# Editing an antibody Fv against a bacterial plasmid stabilization protein

The target was a bacterial plasmid stabilization system protein, possibly just one domain of it.

Target sequence: MRVDWTATALSDLDAIHAFIAADSPHYATAVVDRFTARCTQISAFPYSGEMVPEYQREDIREVLEYSYRMIYLVAQPVTWVLAVVHGAKPLPETPPTP

Starting antibody Fv: VH: EVQLQQFGAELVKPGASVKISCKASGYTFTNYGIDWVKQSHGKSLEWIGDIYSGDGITVYNQKFKGKATLTVDKSSSTAYMELRSLTSEDTAIYYCARVYGYAMVHWGQGTSVTVSS VL: DIVMTQSPSSLSVSAGEKVTMSCKSSQSLYEENLDEIFLAWYQQKPGQPPKLLISGASYRASGVPDRFTGSGSGTDFTLTISSVQAEDLAVYYCQNINLFRKTFGAGTKLELK

Co-folded model of the target and the binder:
């Protein structure tokens, strides 16, 4: 299963990386590595993430990585990372779209 | 249900070390950070550091670097904090907490460490 | 380091009254790139560990009653309890939750008359 990132999700990742790198470039690299590992999981097992409670859709899943929610849409032929948000932040009322 | 189990008390002599544990249950241990917090009697809370249970990478408050060492054992879902070279200033309650969205969302009951001669 | 200053240090009120307490940070807790406010409030009842009330300055944690409201941005933050109940007797702490600089305020103790 191919995994792609929406422009919004890439912007989320860039913002997180920049925020952390201001204090620790090493820790920022570790965070990117953690998300890369989650993409491998999603690619191999698209339904291994939990259903996002806020949306209650079987095709919108999340994997948790430390303080972050990696929200993705299971689709064919591509599974999409829709957003990366920290867990304290409320999600939009409607799910992001690719 | 998320639980962080800590033992209630440790009595130790000055100069010794103590290792206190935090056993997690009710969630996927390797997906979250664990923070450690010190609370001295009659004083505010002090953040000691964070460890990500997934890769063991730590961030310490500079004040506690050299004093505290954070580790995890993934197979037992247990986080540990070792305090070395204990003095009376280390007498406190020590909490572990699960981190989500940077906030400490679930707390253990604390371990009381008393350093006395 | 970011200093967190809470005021007042203690409050004594009657049940049912509205309570407001302040938390001020020495630097802004707003991260523009993330559009996030790195401020949390905790409640600690006697003999218990702290409990998360509010994160992101204004987002109530699960199970926290609606009478608890957080507000503020930048450096000035407020926790309000709209109608104090006996079970709200506690010390309330604010915290900078930035990953590398987590610091707590000294607390505001809430007592009933």
């Amino acid at each position: 299963m191919r995994v792609d990132w929406t422009a919004t999700a890439l912007s989320d990742l860039d913002a997180i990386h920049a925020f952390i790198a201001a204090d620790s470039p090493h820790y920022a690299t570790a965070v990117v590595d953690r998300f890369t590992a989650r993409c491998t999981q999603i690619s191999a097992f698209p339904y291994s993430g939990e259903m996002v409670p806020e949306y209650q859709r079987e095709d919108i899943r999340e994997v948790l990585e430390y303080s972050y929610r990696m929200i993705y849409l299971v689709a064919q032929p591509v599974t999409w990372v829709l957003a990366v948000v920290h867990g304290a932040k409320p999600l939009p009322e409607t799910p992001p779209t690719p | 249900e998320v639980q962080l189990q800590q033992f209630g008390a440790e009595l130790v002599k000055p100069g010794a070390s103590v290792k206190i544990s935090c056993k997690a249950s009710g969630y996927t241990f390797t997906n979250y950070g664990i923070d450690w917090v010190k609370q001295s009697h009659g004083k505010s809370l002090e953040w000691i550091g964070d460890i990500y249970s997934g890769d063991g990478i730590t961030v310490y408050n500079q004040k506690f670097k050299g004093k505290a060492t954070l580790t995890v054992d993934k197979s037992s879902s247990t986080a540990y904090m070792e305090l070395r070279s204990l003095t009376s200033e280390d007498t406190a309650i020590y909490y572990c907490a699960r981190v989500y969205g940077y906030a400490m969302v679930h707390w253990g009951q604390g371990t009381s460490v008393t350093v006395s001669s | 380091d970011i200093v967190m200053t809470q005021s007042p240090s203690s409050l004594s009120v009657s049940a049912g009254e509205k309570v407001t307490m302040s938390c001020k940070s020495s630097q802004s807790l707003y991260e523009e790139n993330l559009d996030e406010i790195f401020l949390a409030w905790y409640q600690q009842k006697p003999g218990q560990p702290p409990k998360l009330l509010i994160s992101g300055a204004s987002y109530r944690a699960s199970g926290v009653p609606d009478r608890f409201t957080g507000s503020g941005s930048g450096t000035d933050f407020t926790l309000t309890i709209s109608s104090v109940q006996a079970e709200d007797l506690a010390v309330y702490y604010c915290q900078n939750i930035n990953l590398f600089r987590k610091t707590f305020g000294a607390g505001t103790k809430l007592e009933l008359k």

Binder residues carry the prefix H: (heavy chain) or L: (light chain), and target residues carry none. Numbering is sequential along each chain and follows no antibody scheme. All structures and binding outcomes here were computed, not measured.

The site combined a helical face (F19, I20, Y27, R34), a strand-and-loop stretch from L64 to R69, and the segment from H86 to P90. The starting design served as the first running best.

Mutant 1. H:Y52→W, in CDR-H2, was predicted to bind worse. Tryptophan still lay against R34, E65 and Y66, but lacked the tyrosine's hydrogen bond to E65. H:N31 and H:D50 also lost hydrogen bonds to Y66, suggesting that the larger ring disturbed its neighbours.

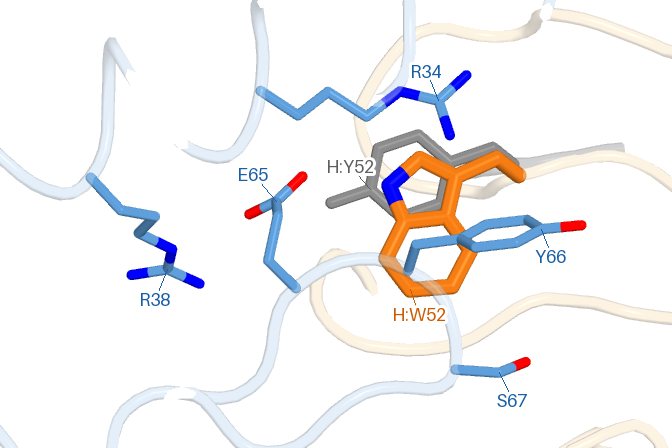
H:Y52→W near target R34, E65 and Y66, with the old side chain gray, the new one orange and target residues blue. Throughout, dashed lines are the polar contacts of just the one model drawn; the text counts only contacts that most of the models share.

Mutant 2. H:Y32→L, L:Y59→F and L:L99→A together were predicted to bind far worse. The original residues had touched L64, P90 and Y27, respectively. No reliable complex emerged for the mutant, so its contacts could not explain the loss.

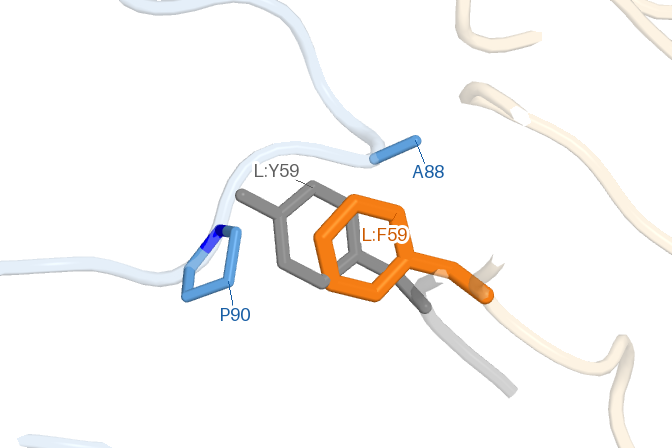
L:Y59→F near target A88 and P90.

Mutant 3. With L:L34→F and L:E36→W in CDR-L1, the Fv was predicted to bind better, and this became the running best. Phenylalanine kept I16, F19 and a backbone hydrogen bond to K89, while trading A15 for Y68. Tryptophan gave up the glutamate's salt bridge to K89 and hydrogen bond to H86, but lay across H86, A88 and K89. Broader nonpolar packing probably outweighed the lost polar bonds, though neither edit was tested alone.

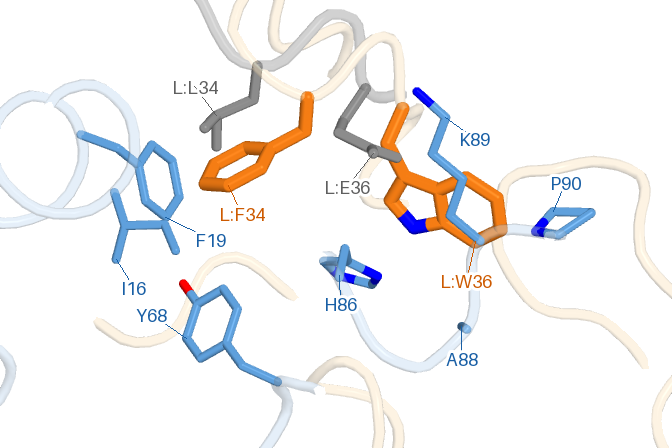
L:L34→F and L:E36→W among target I16, F19, Y68, H86, A88 and K89.

Mutant 4. H:N31→T, H:G33→A and H:Y52→L were predicted to bind better as a set, and all three were carried forward. Threonine kept the backbone hydrogen bond to Y66 but let go of R38 and L64, and alanine only grazed Y27 and Y66. Leucine left R34 and E65 to sit against Y27, V31 and Y66. H:D50 switched its hydrogen bond from Y66 to Y27, and the H:T30 backbone gained one to R34. A compact side chain at H:52 may have fitted better between the target's two tyrosines, but the credit belonged to the set.

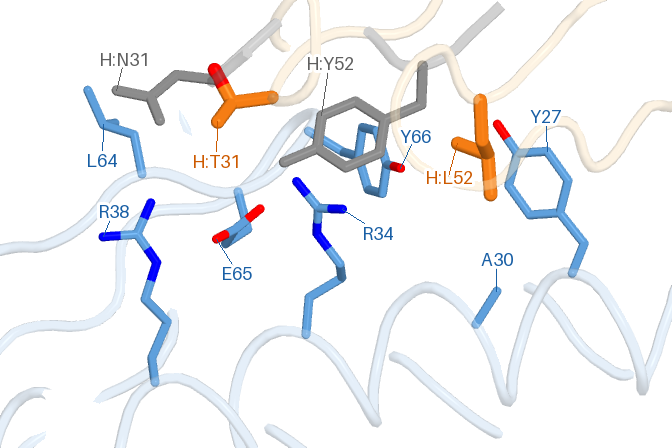
H:Y52→L and H:N31→T near target Y27, R34, R38, E65 and Y66.

Mutant 5. Pairing H:A33→L with L:Y59→H gave a design predicted to bind far worse. Leucine pressed on Y66, which alanine had only brushed, and histidine stayed against P90. Crowding near Y66 was possible, but the contacts offered no clear cause.

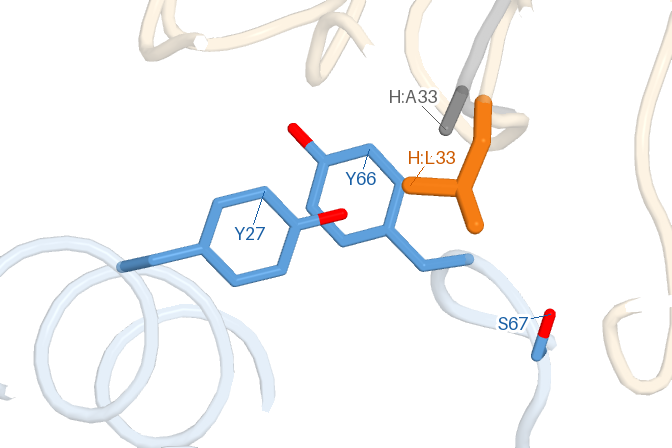
H:A33→L beside target Y27, Y66 and S67.

Mutant 6. H:Y102→R, in CDR-H3, was predicted to bind worse. Arginine preserved the hydrogen bonds to S67 and Y68 and the contacts with F19 and H86, but no longer packed against S67 or Y68. The salt bridge from L:R101 to D23 also disappeared. A flexible, charged chain seemed to fill this aromatic pocket less well than a ring.

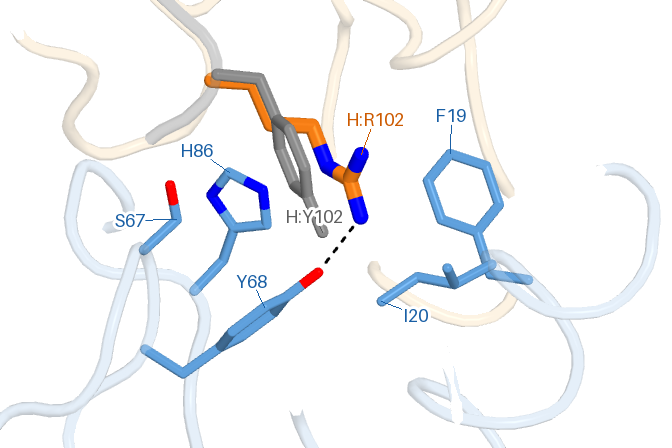
H:Y102→R among target F19, S67, Y68 and H86.

Mutant 7. The combination of H:Y100→L, H:G101→S and L:F34→L was predicted to bind far worse. H:L100 lost the tyrosine's hydrogen bond to the G87 backbone and hardly reached S67. Serine exchanged glycine's backbone bond to S67 for contacts with G87 and A88, while L:L34 regained A15. The unedited H:Y102 lost F19 and its own bond to S67, suggesting that CDR-H3 had shifted.

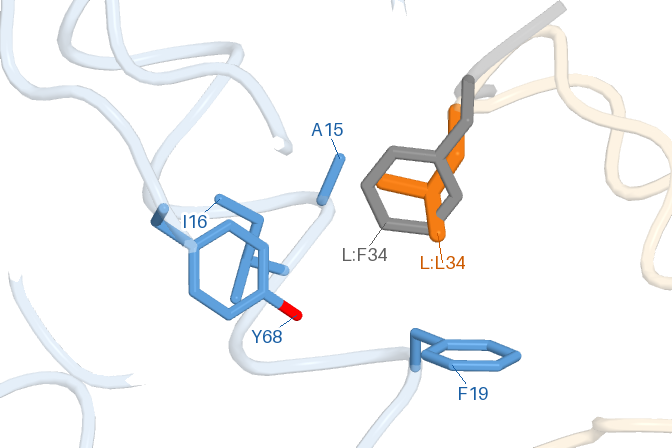
L:F34→L near target A15, I16, F19 and Y68.

Mutant 8. L:L99→P, in CDR-L3, was predicted to bind better and joined the running best. Leucine had touched I20 and Y27, whereas proline rested on F19. H:G101 gained a backbone hydrogen bond to H86, although L:N98 lost F19 and L:F100 lost S24. Since proline restricts the backbone, the benefit may have come from a better-set loop shape.

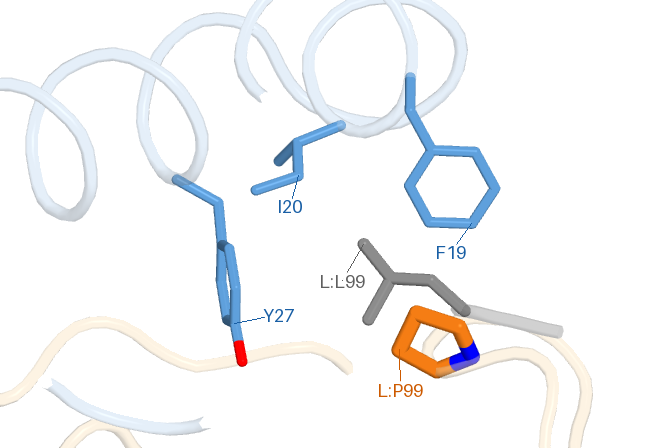
L:L99→P near target F19, I20 and Y27.

Mutant 9. L:N33→P, in CDR-L1, was predicted to bind about the same and was not kept. Asparagine had skimmed A15 and F19, proline skimmed only A15, and L:F38 picked up H86. This edge position apparently contributed little with either residue.

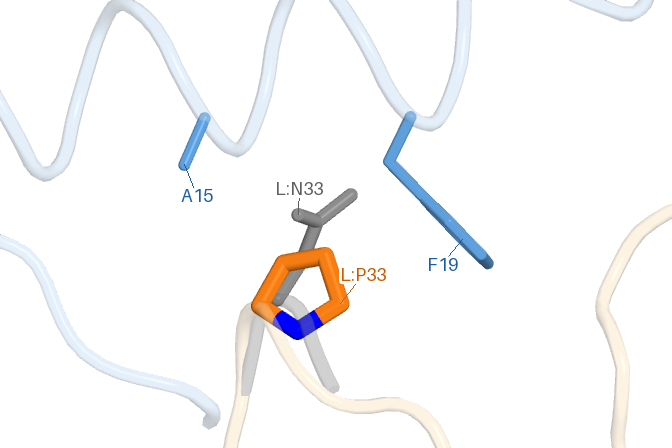
L:N33→P beside target A15 and F19.

Mutant 10. With H:D55→R, L:F38→M and the framework edit L:S55→D, the design was predicted to bind far worse. Arginine found a salt bridge to target D33, but the aspartate's bridge to R34 and hydrogen bonds to Y66 were gone, as was the bond from H:G54 to Y66. Methionine loosened the contact with F19, and L:55 remained marginal to A88. Placing a positive charge beside R34 was one plausible cost.

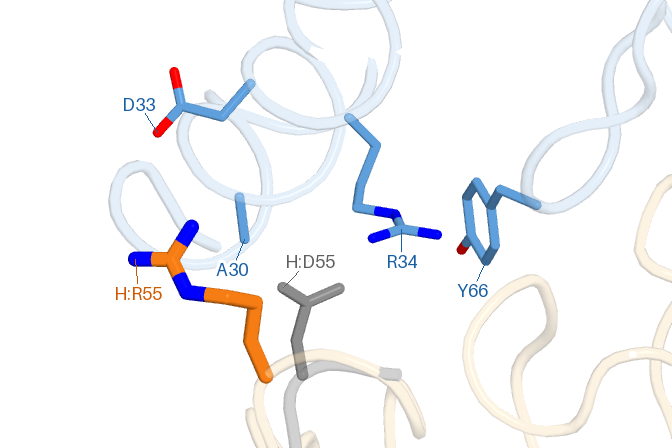
H:D55→R near target A30, D33, R34 and Y66.

Mutant 11. H:G101→Y, L:N33→M and L:F34→M were together predicted to bind worse. Tyrosine added packing on Y68, H86 and A88 but lost glycine's backbone bond to H86, and L:M33 spread over A15, A18 and F19. L:M34 lost Y68 and the backbone bond to K89, while H:Y102 came away from F19 and S67. The added contacts appeared not to repay those disrupted.

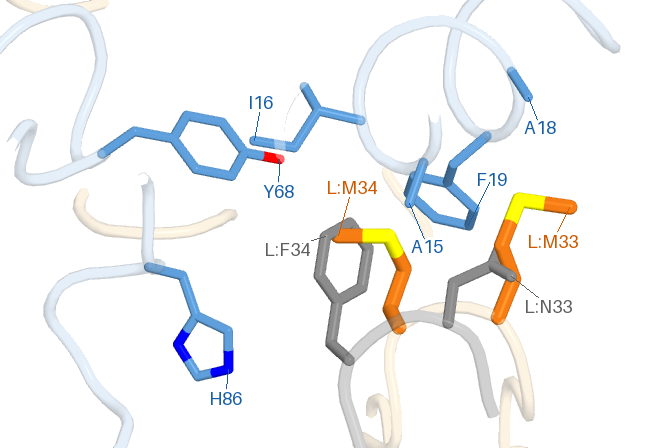
L:F34→M and L:N33→M near target A15, I16, A18, F19 and Y68.

Mutant 12. The mutant carrying H:L52→Q, H:G101→A and H:Y102→L was predicted to bind far worse. Glutamine kept its packing and hydrogen-bonded to Y27, but H:D50 lost its hold on that residue. Alanine touched G87 and A88 without either of glycine's backbone bonds, and H:L102 lost F19 and Y68. Even a methyl group at H:101 may have been disruptive, although the other edits blurred that inference.

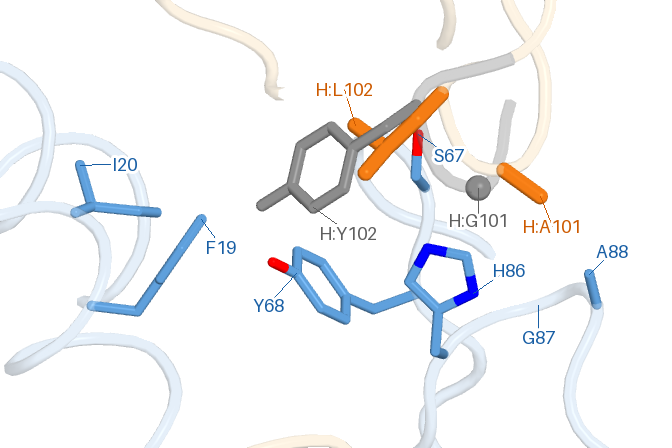
H:Y102→L and H:G101→A near target F19, S67, Y68, H86, G87 and A88.

Mutant 13. H:Y100→R, L:W36→G and L:F100→D were predicted to bind far worse in combination. The three rings had covered S67 and G87, the H86 to P90 segment, and I20, D23 and Y27, respectively. The mutant could not be placed with confidence, plausibly because so much aromatic surface had been removed at once.

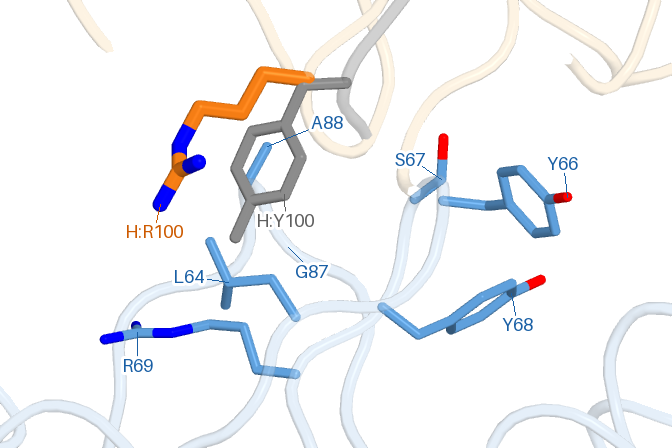
H:Y100→R laid onto the earlier design's pose, near target S67, R69 and G87.

Mutant 14. After H:D55→M, H:G101→I and L:F100→H, the Fv was predicted to bind far worse. Methionine touched A30 and R34 but could not replace the salt bridge or the hydrogen bonds to Y66. Isoleucine lost the backbone bond to H86 and leaned on G87, which H:Y100 ceased to pack against. Histidine hydrogen-bonded to the I20 backbone and traded D23 for S24. The broken polar network around H:55 was a likely contributor.

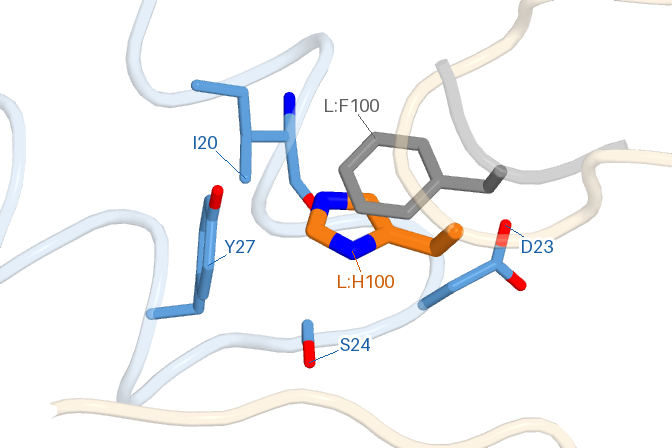
L:F100→H near target I20, D23, S24 and Y27.

Mutant 15. H:Y100→F, H:G101→W and L:F34→Y produced a mutant predicted to bind far worse. Without its hydroxyl, H:100 lost G87, which the tryptophan engaged instead while forfeiting the backbone bond to H86. L:Y34 hydrogen-bonded to Y68 but lost its backbone bond to K89, and L:W36 slipped off P90. Extra bulk may have displaced both loops.

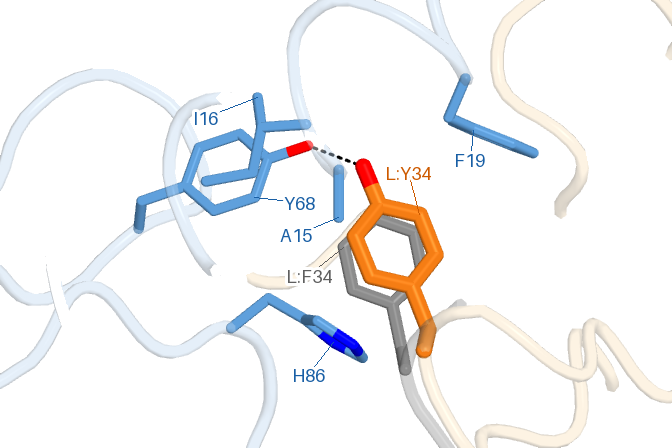
L:F34→Y near target I16, F19, Y68 and H86.

Mutant 16. H:I57→F with L:R101→W was predicted to bind far worse. Phenylalanine touched A30 in place of H26 and Y27, and H:D50 also stopped packing on Y27. Tryptophan lay against D23 but could not pair with its charge. Either loss could have mattered.

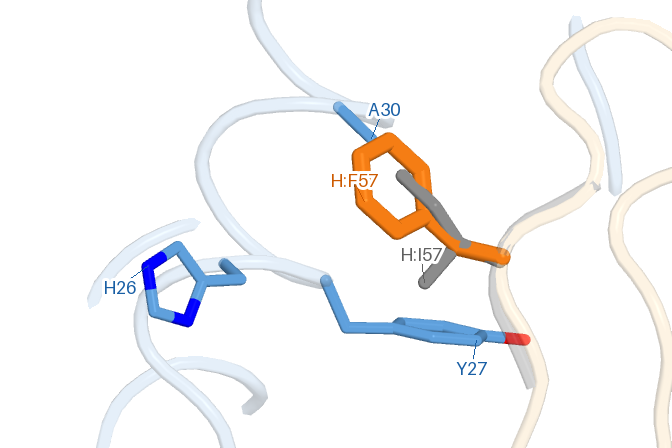
H:I57→F near target H26, Y27 and A30.

The best design overall was mutant 8, which carried H:N31→T, H:G33→A, H:Y52→L, L:L34→F, L:E36→W and L:L99→P. It was predicted to bind far better than the start, with a confidently modelled interface.

Final Fv: VH: EVQLQQFGAELVKPGASVKISCKASGYTFTTYAIDWVKQSHGKSLEWIGDILSGDGITVYNQKFKGKATLTVDKSSSTAYMELRSLTSEDTAIYYCARVYGYAMVHWGQGTSVTVSS VL: DIVMTQSPSSLSVSAGEKVTMSCKSSQSLYEENFDWIFLAWYQQKPGQPPKLLISGASYRASGVPDRFTGSGSGTDFTLTISSVQAEDLAVYYCQNINPFRKTFGAGTKLELK

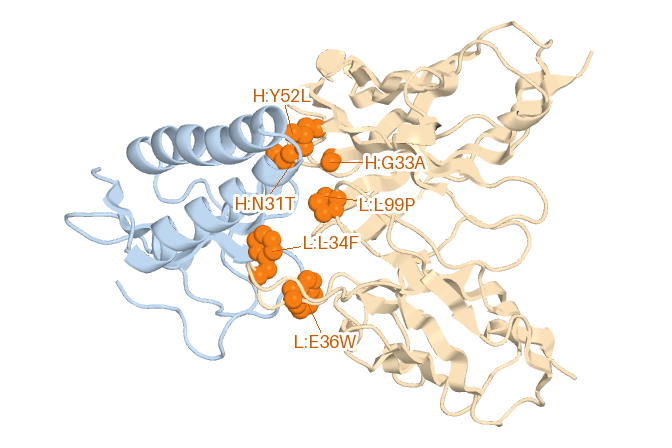
The final complex, with the target pale blue, the binder pale orange and side chains that differ from the start as orange spheres.

The predictions favored aromatic side chains at the core of this site: H:Y102 against F19, Y68 and H86, L:F34 against I16 and F19, L:W36 along H86 to P90, and L:F100 over I20 and Y27. Compact nonpolar residues suited the surroundings, with H:L52 and H:I57 at Y27 and L:P99 at F19. The favored design also kept H:Y100 bonded to the G87 backbone, H:G101 bonded to S67 and H86, an acid at H:55 facing R34, and a base at L:101 facing D23.

The predictions argued against tryptophan at H:52 and arginine at H:102. They also disfavored adding any tested side chain at H:101, stripping the core rings, or removing the charges paired with R34 and D23, though these lessons were less certain because they came from combined edits.